# Fitting a minibinder to a SAM-dependent methyltransferase

This site on a SAM-dependent methyltransferase from Pseudomonadota sets charged side chains right beside aromatic rings. A binder has to cover the rings while finding partners for any polar groups it shields from water. The binder here is an 85-residue minibinder.

Target sequence: MKPIEKSQIEQALNRNRPEGDTERDENRMPAELLHFIEISEGQKVGEMNSGRGYLSAIIAYALEKSGAVYAHTAPQSIERWKGNPIEKRLESFPQENLIPVVGEMENPNFPDEMDMIINCMTYHDTVWTKADRMKMNENIFASLKTGGSYCIIDHHSKDGHGIDDCHSIHRIEKAFVIEEVSRAGFYFDDDSDLFENPNDPLDQMVFEKDIRDRTSRFILIFKKEL

Starting binder: MELSEEGKRRLREIIEKYLGRKLSEAELSEVFRLSANIIEAGDEDDAFKLFDFLAVKYVPGPKDQLKLHDELMDVFEEYQRRARQ

Backbone model:
Amino acid sequence: MKPIEKSQIEQALNRNRPEGDTERDENRMPAELLHFIEISEGQKVGEMNSGRGYLSAIIAYALEKSGAVYAHTAPQSIERWKGNPIEKRLESFPQENLIPVVGEMENPNFPDEMDMIINCMTYHDTVWTKADRMKMNENIFASLKTGGSYCIIDHHSKDGHGIDDCHSIHRIEKAFVIEEVSRAGFYFDDDSDLFENPNDPLDQMVFEKDIRDRTSRFILIFKKEL
Amino acid sequence: MELSEEGKRRLREIIEKYLGRKLSEAELSEVFRLSANIIEAGDEDDAFKLFDFLAVKYVPGPKDQLKLHDELMDVFEEYQRRARQ
């Protein structure tokens, strides 16, 4: 599949989106992220725990000619949102290729033969919510086609901290994630320093004023080889 | 819009109702600081995540966590409505 050019992804940012979404673009750098993970023409892309659909909707615009985005919401989140947040988004901002899916974190209900699945800023949450992450990662692996990718973005913890900081400050160790995801059968393919921030001391809760939306974060690409 | 003294009192009362005790000064400082940041930023996804974190941190039962989360989101939404006037 042909990678979408970065400039074409940037055009997706100018499409009809809530004002709150556009205000987040500067710090979240979605075009740079999506270019690095190589979203490509015709792909089926899933987003784990997609929230109100900020990233999912950008991907759906970029893929509108021939691809689709499956935006996942867990049932417990539907209760807390008082409805499916993706369905609510689509009422005001319709996109035909942005498709809500509902399922537990362990079984998100993506179609078979997915090209890419993304977990953006919610992998660490699976630790303190006590999701079965091995089952989750194994089912993500099963949903991907051979050569498909699993992309994880999350907030750095300090080296050696493993999962110890996941609840208290919403951070997870990069090396722990690489090892855990590899055990589900994934090959660790690449990473990026796009979101590295040396001014983040890695010891504050991620919503603190000085670092909110500016935390030091890792970007990991895993592949299903066989 | 900034988190007012009345808003802080509301947050304290909401959390303490489900917690069943008074928050310490350190706990209040954390609650007010993080909530003020999120309310001023106006990011609904961050508010959802922060208030889920606070509910799980302070309240042990899932039903009370859901009610607490709902009431905290109501405060956030009220501030966003006022900001749009």

Every complex here is a model, and every binding outcome is a prediction drawn from it, not a measurement. Each variant is compared with the template, the best design so far. Swapped residues belong to the binder, and the partners they touch belong to the target.

## Helices 3 and 4 around Arg80 and Trp128

Q: What does Glu44→Leu/Val56→Ile/Leu66→Tyr do to the starting design?

A: It ranks far lower. Leu44 still touches Arg52 but cannot keep glutamate's salt bridge, Ile56 stays against Trp128, and Tyr66 adds a hydrogen bond to the Glu79 backbone. A later variant tolerates losing the same bridge, so that loss is an incomplete explanation.

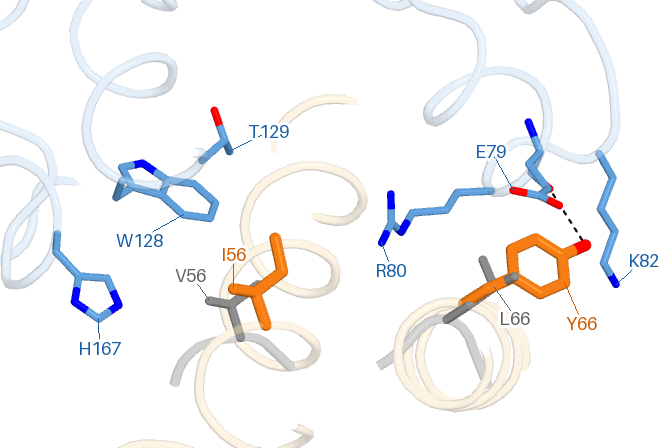
Leu66→Tyr and Val56→Ile near Glu79, Arg80 and Trp128, with old side chains gray, new ones orange and target residues blue. Throughout, dashed lines are the polar contacts of just the one model drawn; the text goes by what most predictions agree on, which may be fewer bonds.

Q: How does Leu66→Asp/Asp70→Ser fare?

A: Computed binding goes up, and this becomes the template. Where leucine only leaned on Glu79 and Arg80, Asp66 forms a salt bridge with Arg80, plausibly outweighing repulsion from Glu79. Ser70 holds Lys82 by a hydrogen bond instead of a salt bridge, while binder Asp74 takes over the charge pairing.

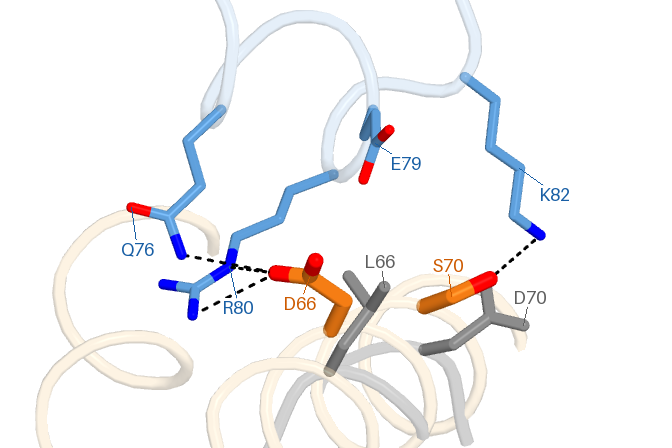
Leu66→Asp and Asp70→Ser beside Glu79, Arg80 and Lys82.

Q: What follows from Phe48→Leu/Phe53→Tyr in helix 3?

A: Predicted affinity is lower. Phe48 spans Ser77, Arg80 and Trp81, whereas the smaller leucine reaches only Trp81. Tyr53 keeps phenylalanine's partners and adds Trp128, so the thinner coverage at 48 is the likelier cost.

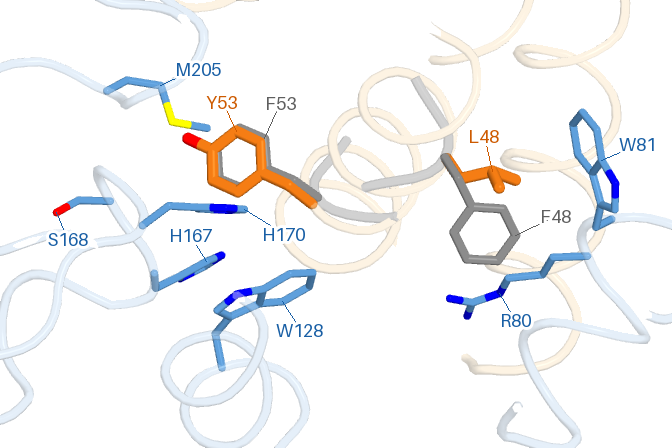
Phe48→Leu and Phe53→Tyr with Arg80, Trp81, Trp128 and His167.

Q: Where does Asn37→Asp/Phe53→Leu/Asp66→Glu rank?

A: Far below the template. Asp37 lacks the amide hydrogen-bond donor of asparagine and loses the bond to the Phe207 backbone. Leu53 lets go of His167, and the longer Glu66 only grazes Arg80, without a salt bridge. Any of these losses could matter.

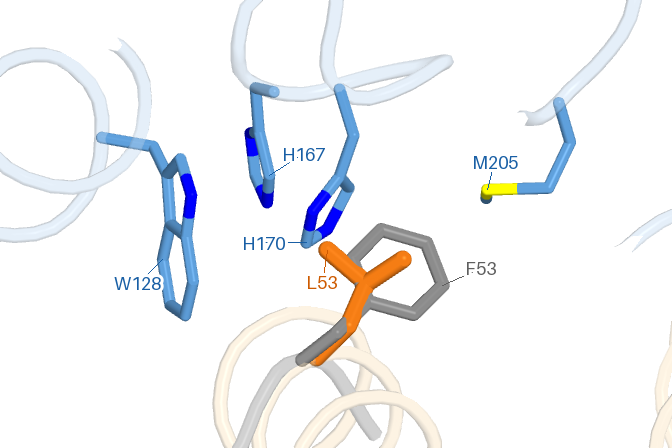
Phe53→Leu near His167, His170 and Met205.

Q: What is the effect of Glu30→Asp/Asp52→Thr?

A: The pair is predicted to be advantageous and is carried forward. Position 30 has no lasting partner either way. Thr52 trades a salt bridge with Arg80 for packing on Trp128, which may suit this spot because binder Asp66 already pairs with that arginine. Binder Asp45 and Asp46 also gain bridges to Arg52 and Arg24, respectively.

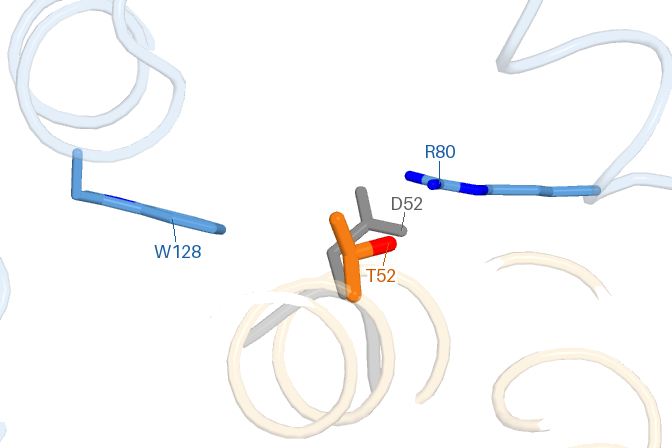
Asp52→Thr with the target's Arg80 and Trp128.

## Helices 2 and 3 around Phe207 and the histidines

Q: How does Arg33→Tyr/Ala41→Lys in helix 2 compare?

A: Computed binding goes down sharply. Tyr33 rests on Glu208 without arginine's salt bridge. Lys41 brings a positive charge against Arg212, which alanine only brushes, and binder Asn37 loses its bond to the Phe207 backbone. Both swaps plausibly worsen the charge match.

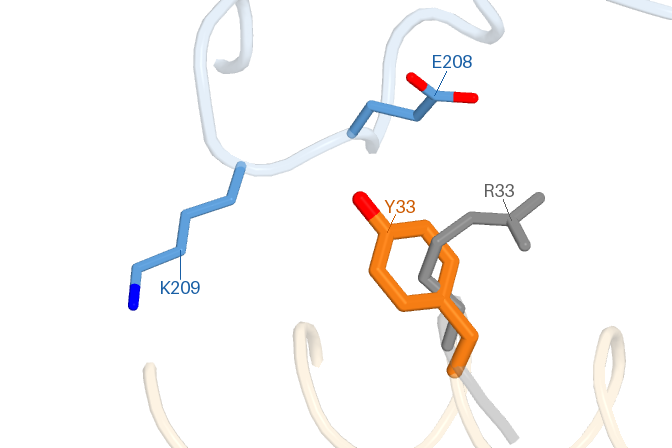
Arg33→Tyr beside Glu208 and Lys209.

Q: What happens with Leu34→Ala/Phe48→Leu/Lys49→Arg?

A: The variant is far inferior by the score. Alanine is too short for Leu34's contacts with Met205, Phe207 and Glu208, and Leu48 again reaches only Trp81. Lys49 bonds to the Met121 backbone, pairs with Asp125 and lies against Phe207, but the bulkier arginine makes only glancing contacts. The damage may well be shared.

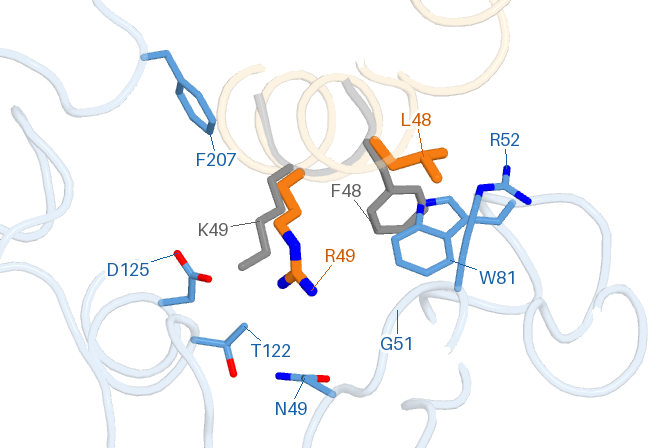
Lys49→Arg and Phe48→Leu near Trp81, Thr122, Asp125 and Phe207.

Q: What about Ala36→Val/Lys49→Glu/His69→Phe?

A: It ranks higher and becomes the template. Glu49 gives up lysine's bonds and sits near the like-charged Asp125, but hydrogen-bonds to His124 and His170 while staying on Phe207. Phe69 lies against Arg80 as histidine does, and Val36 has no regular partner. Elsewhere, binder Lys57 gains a bond to the His167 backbone, while binder Asn37 loses its contacts. The histidine bonds may help, though no swap is tested alone.

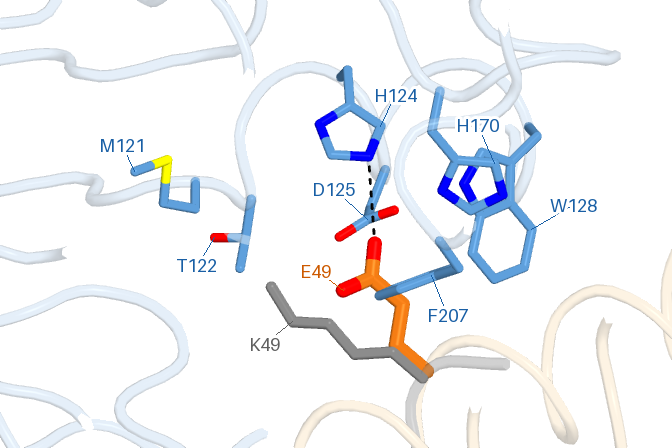
Lys49→Glu among His124, Asp125, His170 and Phe207.

Q: How does Glu49→Arg/Leu50→Ser turn out?

A: It is predicted to be severely damaging, and the binder has no reliable placement. New contacts therefore cannot be read. Arginine may be too bulky for the space by the histidines, and small, polar serine is a poor substitute for leucine against Phe207.

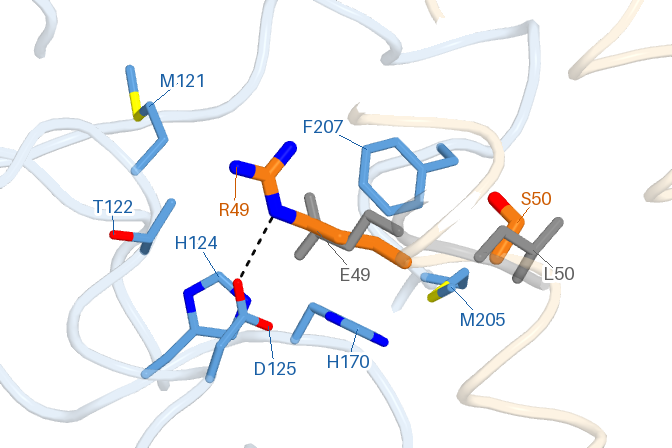
Glu49→Arg and Leu50→Ser with His124, His170 and Phe207.

Q: What comes of Asp46→Ile/Phe48→Asp?

A: Predicted affinity is lower. Ile46 touches Phe207 and Arg212 but forfeits aspartate's salt bridges to Arg24 and Arg212. Asp48 pairs with Arg52 and hydrogen-bonds to Trp81, yet leaves Ser77 and Arg80. The new polar bonds apparently do not repay the lost bridges and ring coverage.

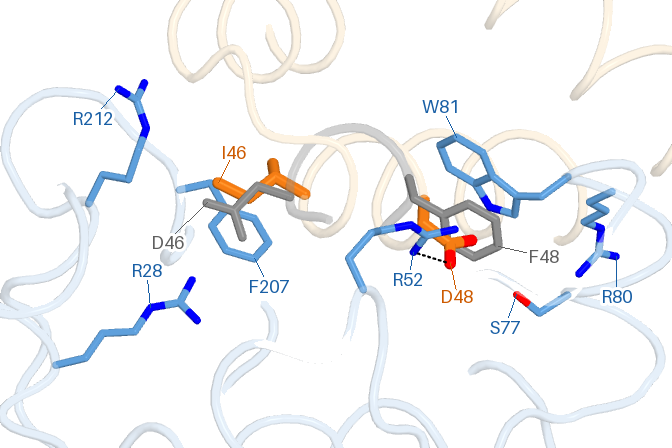
Phe48→Asp and Asp46→Ile near Arg52, Trp81, Phe207 and Arg212.

Q: What does Glu49→Leu/Thr52→Trp/Phe53→Tyr change?

A: The set is predicted to be tolerated, ranking about level, so the template stays. Leu49 drops the histidine bonds but adds Trp128, and Trp52 reaches both Arg80 and Trp128. Tyr53 keeps most ring contacts and bonds to the backbones of His167 and Ser168. These gains may offset the lost bonds.

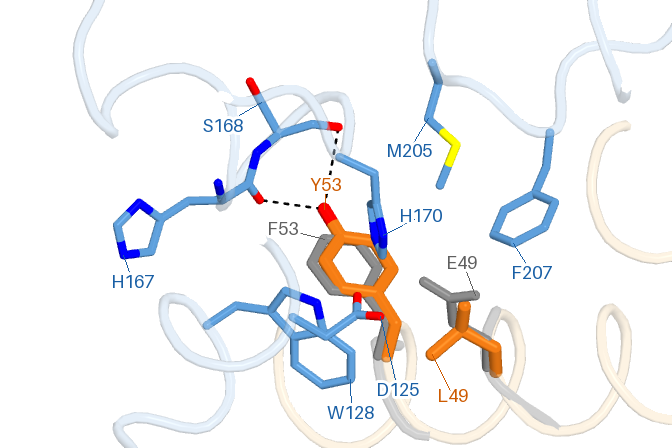
Phe53→Tyr and Glu49→Leu with Trp128, His167, Ser168 and Phe207.

Q: And Glu44→Tyr/Glu49→Asn?

A: Computed binding is about unchanged, and neither swap is kept. Tyr44 lies against Arg52 and Trp81 without the salt bridge. Neutral Asn49 loses His124 but keeps His170 and Phe207, and turns repulsion from Asp125 into a hydrogen bond. Neither position seems to require a charge when both change together.

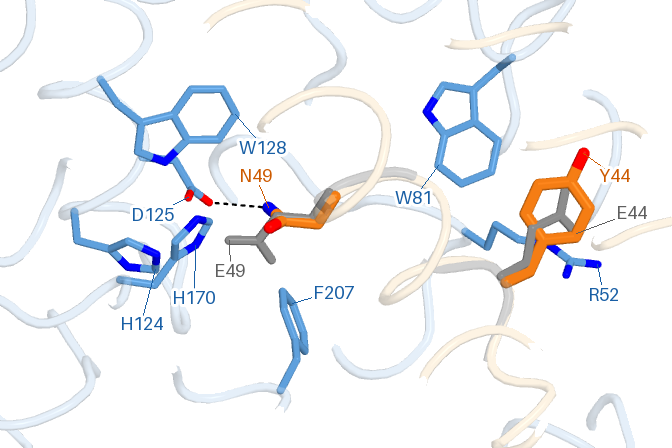
Glu49→Asn and Glu44→Tyr with Arg52, Trp81, Asp125 and His170.

## The Arg212 edge and the neighboring rings

Q: How does Arg33→Asn/Asp45→Glu/Asp46→Phe perform?

A: It is inferior by the score. Asn33 no longer reaches Glu208, Glu45 keeps Arg52 but loses Arg24, and Phe46 replaces its bridges to Arg24 and Arg212 with packing on Phe207, Arg212 and Asp213. Binder Glu49 also loses its histidine bonds. Extra packing seems a poor exchange for these polar links.

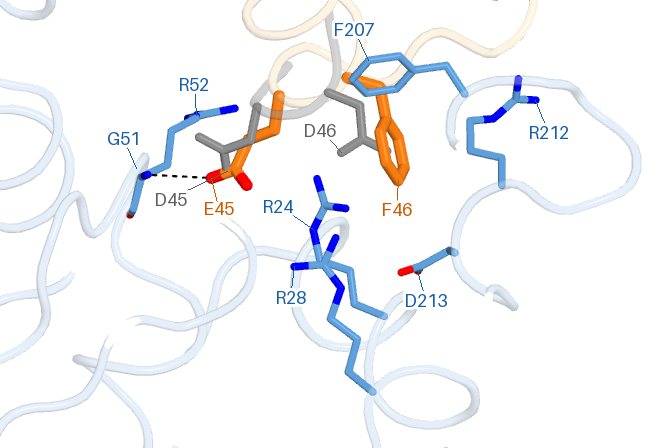
Asp46→Phe and Asp45→Glu among Arg24, Arg52, Phe207 and Arg212.

Q: What results from Phe53→Leu/Phe69→Trp?

A: The variant ranks much lower, and its position on the target is uncertain. In the template, Phe53 gathers Trp128, His167, Ser168, His170 and Met205, a patch that leucine probably cannot fill. The larger Trp69 could also disturb the fit at Arg80.

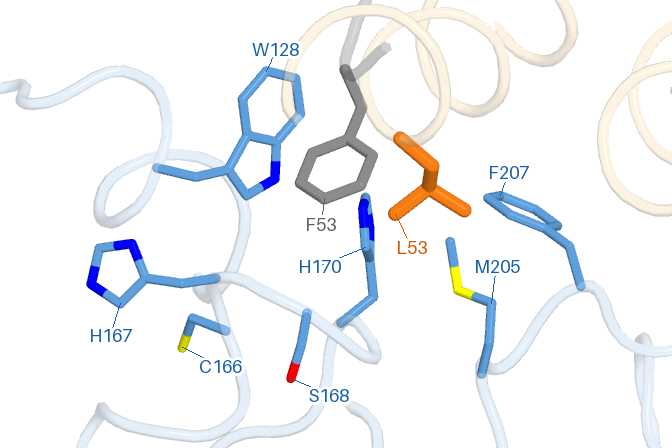
Phe53→Leu near Trp128, His167, His170 and Met205, with the variant laid onto the template's pose.

Q: How does Ala41→Arg/Glu49→Asp compare?

A: Predicted affinity is far lower. Arg41 pairs with Asp213 but puts positive charge beside Arg212, where alanine simply packs. Asp49, shorter than glutamate, keeps only Phe207. Since the similarly sized asparagine is tolerated, length alone is an unlikely cause, and an unpaired charge may be the trouble.

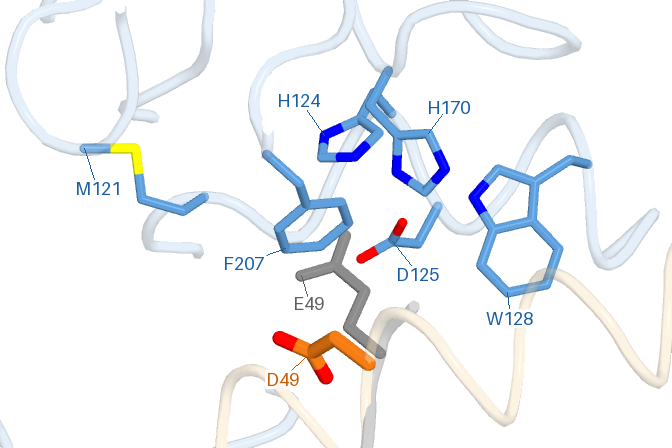
Glu49→Asp near His124, Asp125, His170 and Phe207.

Q: What does Leu50→Glu/Phe53→Leu/Phe69→Trp do?

A: Computed binding goes down steeply, and the binder settles in a different pose. Glu50 leaves Phe207 for a salt bridge with Arg212. Leu53 abandons Trp128 and the histidines for Met205, Phe207 and Glu208, while Trp69 bonds to the Arg80 backbone and reaches Trp81. Losing hydrophobic anchors at 50 and 53 may permit the shift.

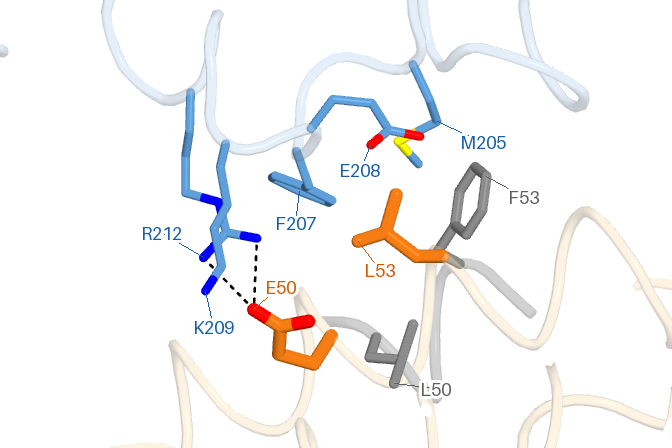
Phe53→Leu and Leu50→Glu near Met205, Phe207, Glu208 and Arg212, with the old binder laid onto the new pose.

## The whole interface

The best design carries Glu30→Asp/Ala36→Val/Lys49→Glu/Asp52→Thr/Leu66→Asp/His69→Phe/Asp70→Ser. It ranks far higher than the start, and its interface is modelled with confidence.

Final binder: MELSEEGKRRLREIIEKYLGRKLSEAELSDVFRLSVNIIEAGDEDDAFELFTFLAVKYVPGPKDQDKLFSELMDVFEEYQRRARQ

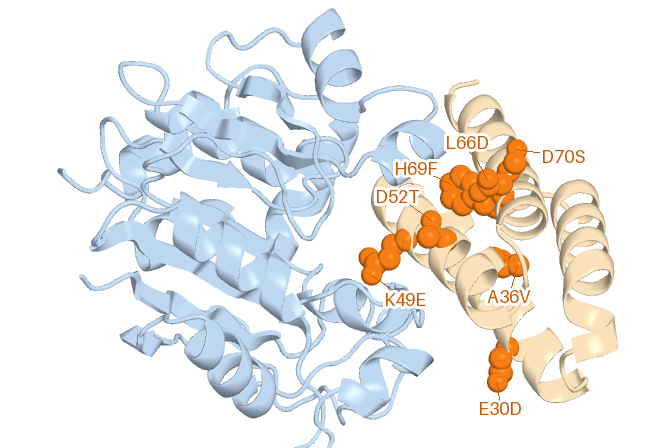
The final complex, with the target pale blue, the binder pale orange and side chains that differ from the start as orange spheres.

Because swaps always come in groups, each preference is an inference. The predictions favor a hydrophobic center on the binder: Phe48 against Trp81, phenylalanine or tyrosine at 53 against Trp128 and the histidines, and leucines at 34 and 50 against Phe207. An uncharged residue at 52 suits Trp128. Position 49 accepts glutamate, and asparagine or leucine alongside other swaps.

Around that center, they favor aspartates at 45 and 46 facing the target's Arg24, with Asp46 also reaching Arg212. Binder Asp66 and Phe69 suit Arg80, and binder Arg33 suits Glu208. They disfavor leucine at 48 or 53, polar residues at 50, arginine or aspartate at 49, hydrophobic residues at 46, and a positive charge at 41 beside the target's Arg212.